# Fitting a minibinder to an LprI-like domain

The surface this binder covers is mostly helical, with a few loops, and it mixes greasy side chains with charged and polar ones. It belongs to a lysozyme inhibitor LprI-like N-terminal domain-containing protein from Undibacterium. The binder is a 73-residue miniprotein that meets it mainly through the second of two helices.

Target: MRLPQLLLCLSLSVSSAGAWAQRAASGEDCFFIGGQADARTCLEQRVRDSDTLLQRTEADTSSMVLRWDDTPTNRGRVQRYMLSAGKQYLLYRKEQCELQAALAAGGTGGSHRRYLCILELNEQRILHLQGVQTSLQR

Starting binder: MIKLIKKLIKLIKKLIKVIKKIKKLAKKMEKTAKTASKEEQQQQAQELQRLRLEAAQLRFQIARTLFEINFDN

Folding the sequences together gives this model.
């Protein structure tokens, strides 16, 4: 167990505040407010929140690698690839999301496209890192 | 506009179905936590991750559709 871990899992699973936070992280609620400038500012904040969660998820995963019950060589290899994958992810994210912004061409919405792209890619990365965490708990 | 609204409704219906699957699986995982083998626990965790990724994809499709409604129409 124990009881604290079970309560934490249940709180995350059924909390309405947790459900709103997850929806807010995807940015769809930013389009229920005023004009384009308000939506852009809302999405920008969601990107900062998403990056904070990504950094925390990376740190949690890295800490779990250090405690992983395997050989020091295997721990070192996993840590190296995880860090390298993180670096390559940020390089890919930058170019991909600038591509999305460029698709607005001379119109409006470039920043919105960039921020939505970052939110989507970060969420996928966070979920993949959580899968790594599950694998390390063996 | 009408096509985008129909698309949005379809995406929300799909998301509700996936959320129901997640809740059902989470309840099953809770009920079998002490009796499930490690192999069963791993399979359940992998399926939960698959469903969470599907839900995330639908949420971002919803967000994109809302962007299109506000900026492309």
């Amino acid at each position: 167990m124990r009881l604290p871990q079970l309560l934490l899992c249940l709180s995350l699973s059924v909390s309405s505040a947790g459900a709103w936070a997850q929806r807010a992280a995807s940015g769809e609620d930013c389009f229920f407010i005023g004009g384009q400038a308000d939506a852009r500012t809302c999405l920008e904040q969601r990107v900062r929140d998403s990056d904070t969660l990504l950094q925390r998820t990376e740190a949690d995963t890295s800490s779990m690698v250090l405690r992983w019950d395997d050989t020091p060589t295997n721990r070192g290899r996993v840590q190296r690839y995880m860090l390298s994958a993180g670096k390559q992810y940020l390089l890919y994210r930058k170019e991909q999301c600038e591509l999305q912004a460029a698709l607005a061409a001379g119109g409006t919405g470039g920043s919105h496209r960039r921020y939505l792209c970052i939110l989507e890619l970060n969420e996928q990365r966070i979920l993949h890192l959580q899968g790594v965490q599950t694998s390390l708990q063996r | 506009m009408i096509k985008l609204i129909k698309k949005l409704i379809k995406l929300i219906k799909k998301l509700i179905k996936v959320i129901k699957k997640i809740k059902k699986l989470a309840k099953k995982m809770e009920k079998t936590a002490k009796t499930a083998s490690k192999e069963e626990q791993q399979q359940q965790a992998q399926e939960l991750q698959r469903l969470r990724l599907e839900a995330a994809q639908l949420r971002f499709q919803i967000a994109r559709t809302l962007f299109e409604i506000n900026f492309d129409n």

Every structure and outcome here comes from computation, not measurement. Each step mutates the parent, meaning the best binder so far.

## 1. E30->R + F67->H

Does this pair compromise recognition of the target? No, predicted recognition is about the same, and the parent stays. On helix 2, H67 trades phenylalanine's packing against target G109, R113 and L116 for a hydrogen bond to H112. The pose shifts, and binder R64 finds a salt bridge with target E120, so gains may offset losses. Position 30, on helix 1, makes no lasting contact.

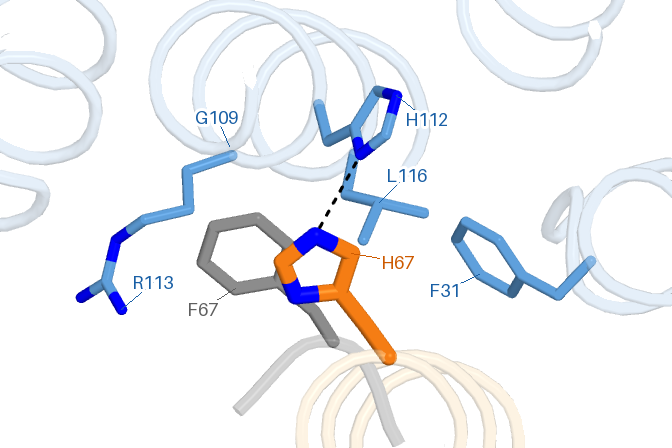
F67->H beside target F31, H112 and L116, with the old side chain gray, the new one orange and target residues blue. Dashes in these pictures mark polar contacts in a single prediction; the discussion ignores those that don't recur across predictions.

## 2. Q42->D + F60->N + R64->Y

Is this variant a downgrade from the parent? No, it is a lateral move in the model, and is not kept. N60 gives up most of a broad aromatic contact but hydrogen-bonds to the backbone of target L116. Y64 removes a positive charge near target R113 and packs against L116, possibly compensating. D42 only grazes target R138.

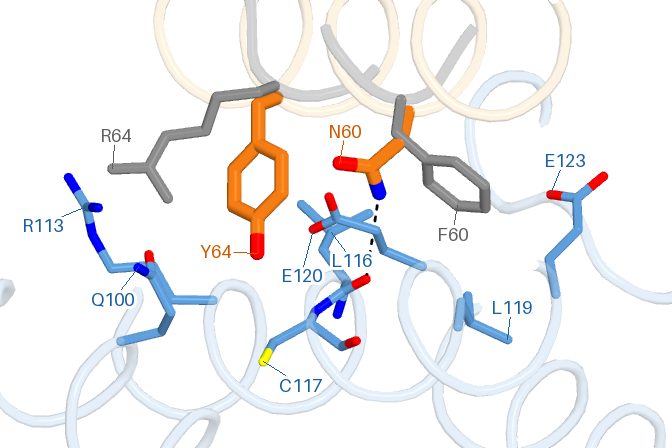
F60->N + R64->Y with target R113, L116, C117 and E120.

## 3. I16->K + L53->F

Do these mutations compromise binding relative to the parent? No, they are a predicted improvement, and both carry forward. Leucine 53 rested on target L127 alone, while the larger ring also reaches Q124 and H128. That wider footprint is a plausible cause, though the pose shifts and K16, on helix 1, now brushes the target.

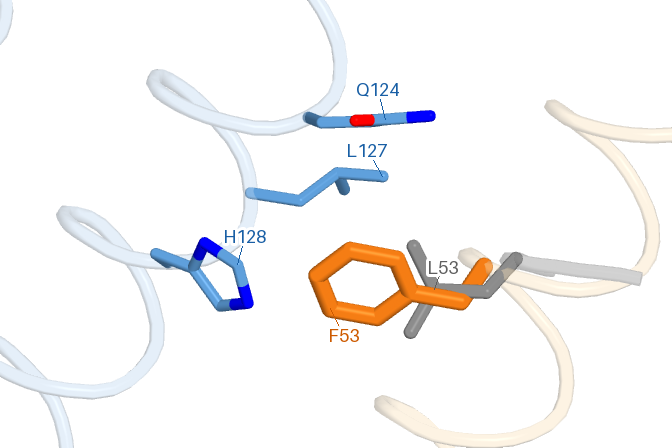
L53->F with target Q124, L127 and H128.

## 4. K38->P + R52->V + F67->L

Does this trio reduce binding to the target? Yes, it reduces computed binding. L67 keeps most of phenylalanine's partners but loses target G109, and V52 still touches target L127. The pose shifts, and binder Q49 loses its hydrogen bond to the target's L127 backbone. P38 makes no steady contact, though proline could disturb helix 2.

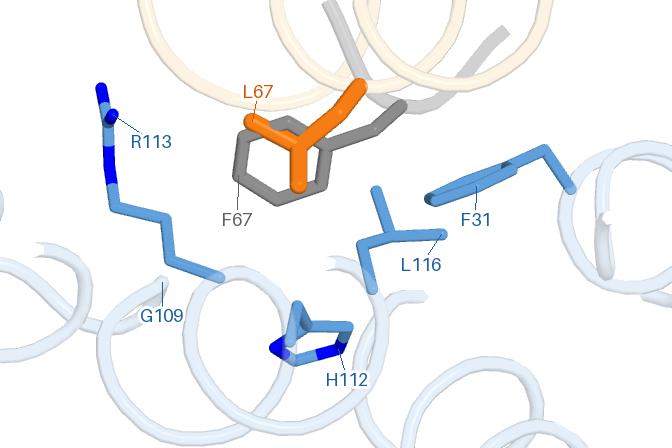
F67->L with target F31, G109, H112 and L116.

## 5. R59->H + F67->T + F71->T

Do these changes compromise recognition? Yes, predicted recognition suffers badly, and the model cannot place the binder reliably. In the parent, R59 forms a salt bridge with target E123, and both phenylalanines lie against target F31 and H112. Shorter, more polar replacements probably remove too much at once.

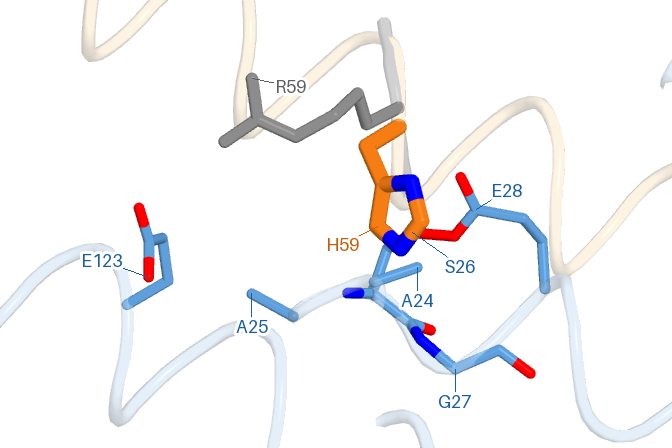
R59->H, laid onto the parent's pose, with target S26, E28 and E123.

## 6. A56->S + R64->Y

Should this pair count as a downgrade? No, it is a predicted upgrade and becomes the parent. Alanine 56 hardly reached target E123, but serine's hydroxyl hydrogen-bonds to it. Y64 again removes the like charge near target R113, packing against L116 and E120 and hydrogen-bonding to the latter. Unlike in step 2, binder F60 stays in place, which may let the gains show.

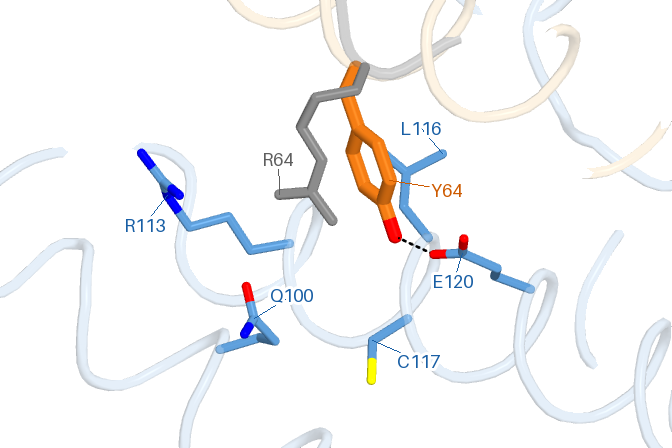
R64->Y with target R113, L116 and E120.

## 7. Q46->F + F67->L + N70->F

Does this set compromise binding relative to the parent? No, modelled binding improves, and all three are kept. Asparagine 70 packed only against target F31, whereas phenylalanine extends over G35, Q36 and A39 too. That added coverage may outweigh L67's loss of target G109. F46 has no steady partner, and binder Y64 now hydrogen-bonds to the target's C117 backbone.

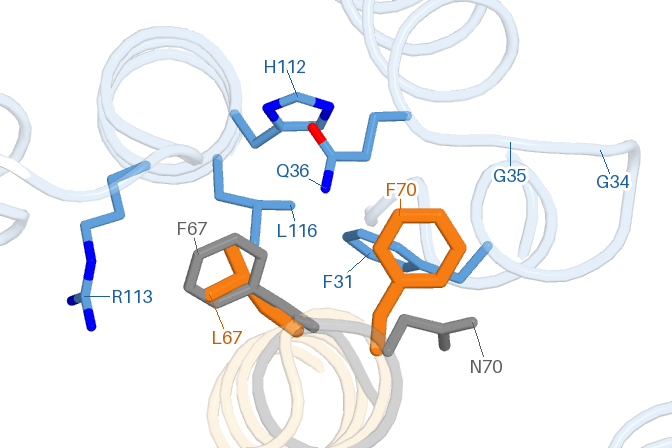
F67->L + N70->F with target F31, G35, Q36 and H112.

## 8. L15->M + L67->I + F71->H

Do these mutations reduce binding? Yes, predicted binding drops sharply. Isoleucine, branched closer to the backbone than leucine, loses target H112 and R113. H71 merely grazes target Q36, abandoning T108, G109 and H112. Both changes uncover the same patch, a likely source of the drop. M15 loses only a faint helix 1 contact.

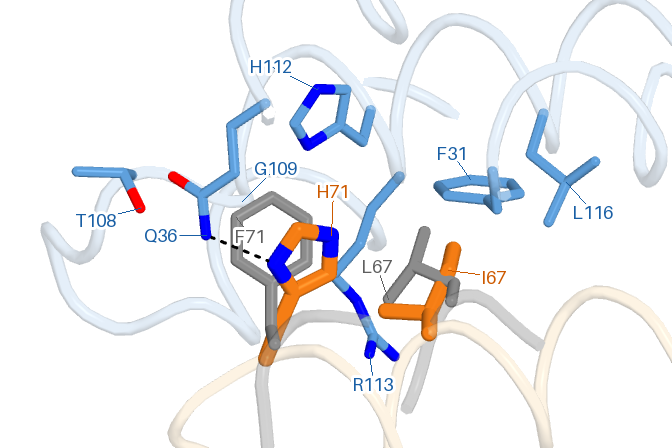
L67->I + F71->H with target Q36, T108, H112 and R113.

## 9. F53->Q + F70->W

Does this pair compromise recognition? Yes, severely, according to the model. Q53 retreats to target L127, giving up the Q124 and H128 contacts gained in step 3. W70 still packs, but exchanges target A39 for G34. Either the missing ring at 53 or the bulkier one at 70 could be responsible.

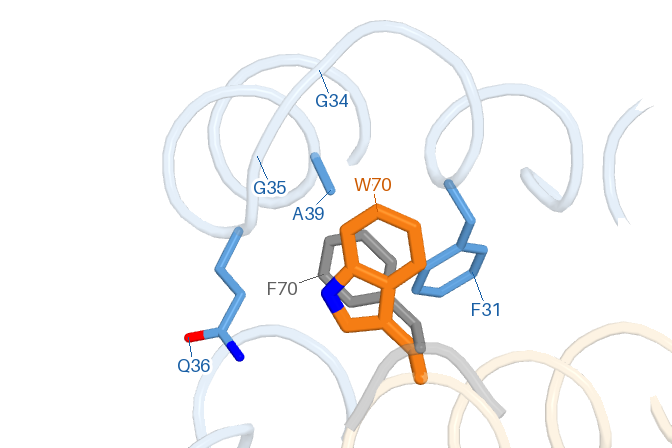
F70->W with target F31, G34, Q36 and A39.

## 10. F60->R + F70->N

Is this variant a downgrade? Yes, a large predicted one. F60 spanned target S26, L119, E120 and E123, while arginine holds only E120 and forms no salt bridge despite the acidic surroundings. N70 scarcely reaches target F31, and the pose shifts. Losing two well-seated rings is the likely cost.

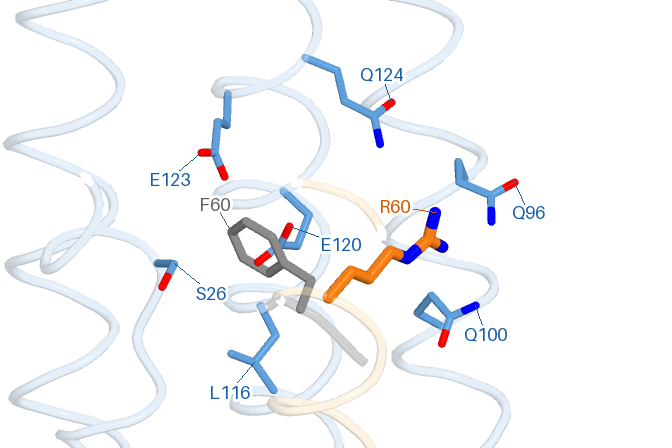
F60->R with target S26, E120 and E123.

## 11. K23->Y + F70->L

Do these changes compromise binding relative to the parent? Yes, computed binding weakens. Leucine is hydrophobic, yet it only brushes target F31 and misses G35, Q36 and A39, suggesting that position 70 needs a ring's reach. However, Y23 also loses a helix 1 contact with target A17, and the pose moves.

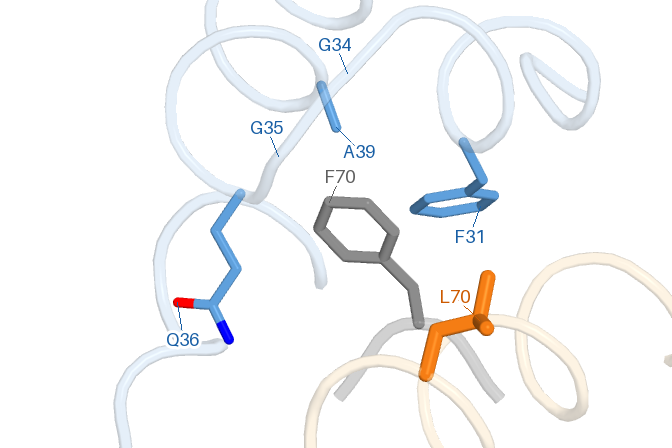
F70->L with target F31, G35, Q36 and A39.

## 12. K16->N + A63->G + L66->M

Does this trio reduce binding? Yes, predicted binding falls. G63 lacks the methyl group that packed against target L116, and glycine tends to destabilize helices, making it a reasonable suspect. M66 keeps leucine's partners, target E28 and F32, while N16 loses only a glancing contact.

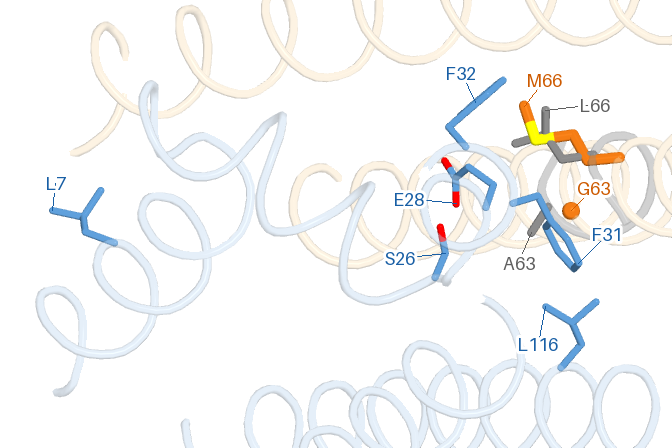
A63->G + L66->M with target E28, F32 and L116.

## 13. A45->V + F70->E + F71->Y

Does this set compromise recognition? Yes, modelled recognition is far poorer. E70 puts a charge where a ring lay on target F31 and A39, and holds no steady contact. Y71 gains F31 and a hydrogen bond to H112 on the target but loses T108 and G109, apparently too little compensation. V45, like alanine, just skims target T134.

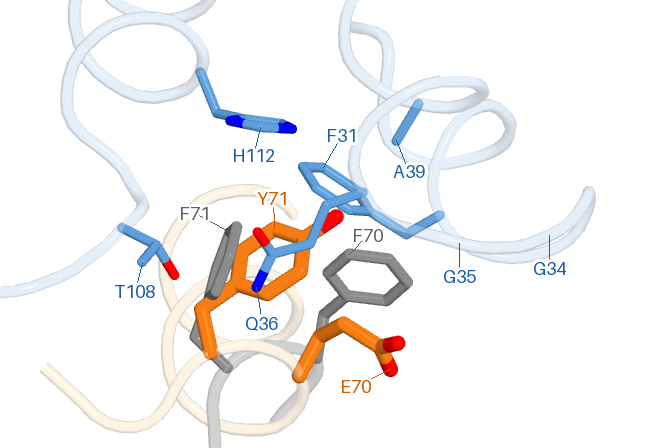
F70->E + F71->Y with target F31, Q36, A39 and H112.

## 14. F60->K + L66->W

Is this pair a downgrade? Yes, a steep one in the prediction. Like arginine before it, K60 keeps only target E120, suggesting that positive charge is no substitute for the ring. W66 swaps target E28 for F31, the pose shifts, and binder L67 loses target H112, so the bulk at 66 may also contribute.

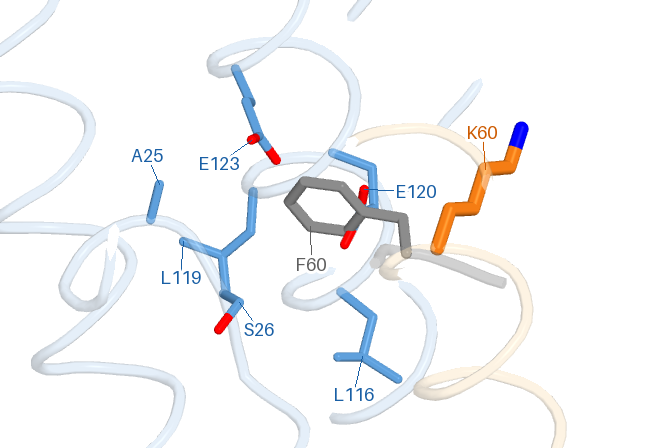
F60->K with target S26, L119, E120 and E123.

## 15. K23->P + R52->K

Do these mutations compromise binding relative to the parent? No, predicted binding roughly matches it, and the parent is retained. Lysine lies against target L127 as arginine did, consistent with their similar hydrocarbon stems. P23 loses target A17 with little apparent cost.

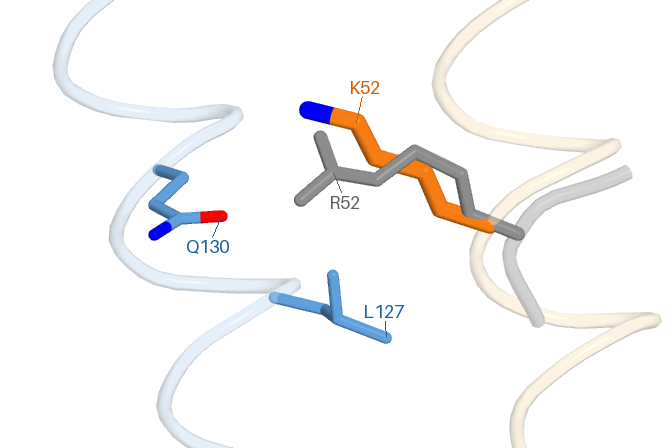
R52->K with target L127 and Q130.

## 16. I19->A + R52->V + L67->Y

Do these changes reduce binding? Yes, binding is expected to weaken. Y67 keeps leucine's partners and adds a hydrogen bond to the target's G109 backbone, V52 retains target L127, and A19 loses only a faint contact. The pose shifts, with binder A63 moving from target L116 to E28, but the contacts offer no clear explanation.

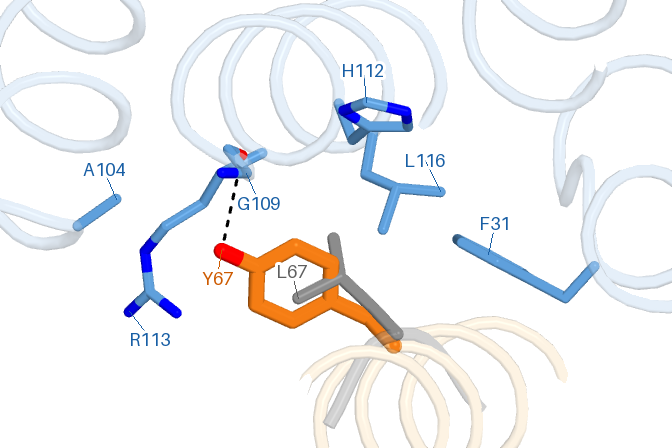
L67->Y with target F31, G109, H112 and L116.

## 17. Q42->K + A45->Q + Q49->N

Does this trio compromise recognition? No, predicted recognition improves, and all three are kept. Near the start of helix 2, K42 goes from no steady contact to hydrogen bonds with the backbone of target S135 and Q137. Q45 hydrogen-bonds to target T134 and Q137, and N49 preserves the bond to the L127 backbone. Binder F46 now packs against target T134. Together they appear to secure the target's C-terminal end.

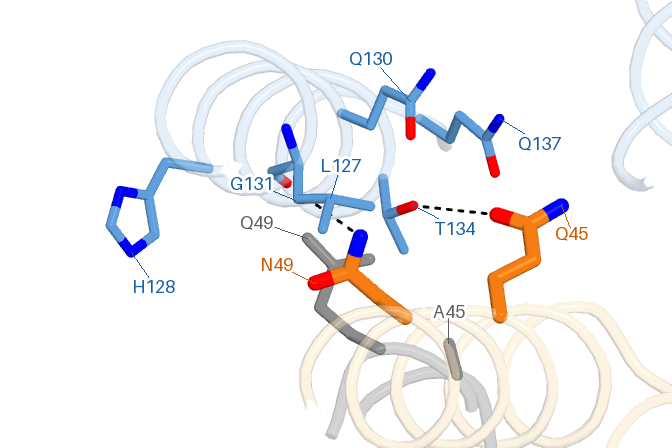
A45->Q + Q49->N with target L127, T134 and Q137.

## What this target wants

The step 17 design is the best overall, with a confidently modelled interface and far better predicted binding than the start.

Final binder: MIKLIKKLIKLIKKLKKVIKKIKKLAKKMEKTAKTASKEEQKQQQFELNRLRFEASQLRFQIAYTLLEIFFDN

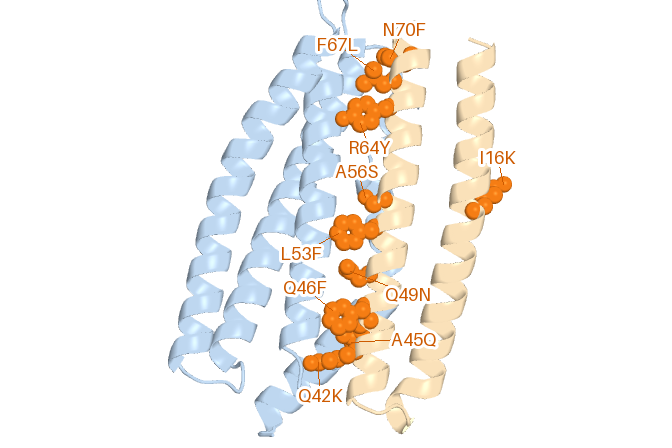
The final complex, with the target pale blue, the binder pale orange and side chains that differ from the start as orange spheres.

Helix 2 carries the interface. Because mutations always came in groups, each position's preference is an inference.

At the helix's far end, the predictions favor hydrophobic coverage: F70 over target F31 and A39, F71 against target T108, G109 and H112, and L67 on target F31 and L116, with binder A63 and L66 alongside.

In the middle, they favor F53 on target Q124, L127 and H128, F60 across target L119 and E120, and Y64 in place of a positive charge near target R113. Binder S56 and R59 supply polar partners for target E123, and position 52 accepts arginine or lysine.

At the near end, they favor hydrogen-bonding side chains: N49 for the target's L127 backbone, and K42 and Q45 for the stretch from target T134 to Q137.

The predictions argue against positive charge at binder position 60, glycine at 63, and replacing the phenylalanines at 53, 70 or 71. Valine at 52 and isoleucine, threonine or tyrosine at 67 also appear only in variants predicted to bind less well.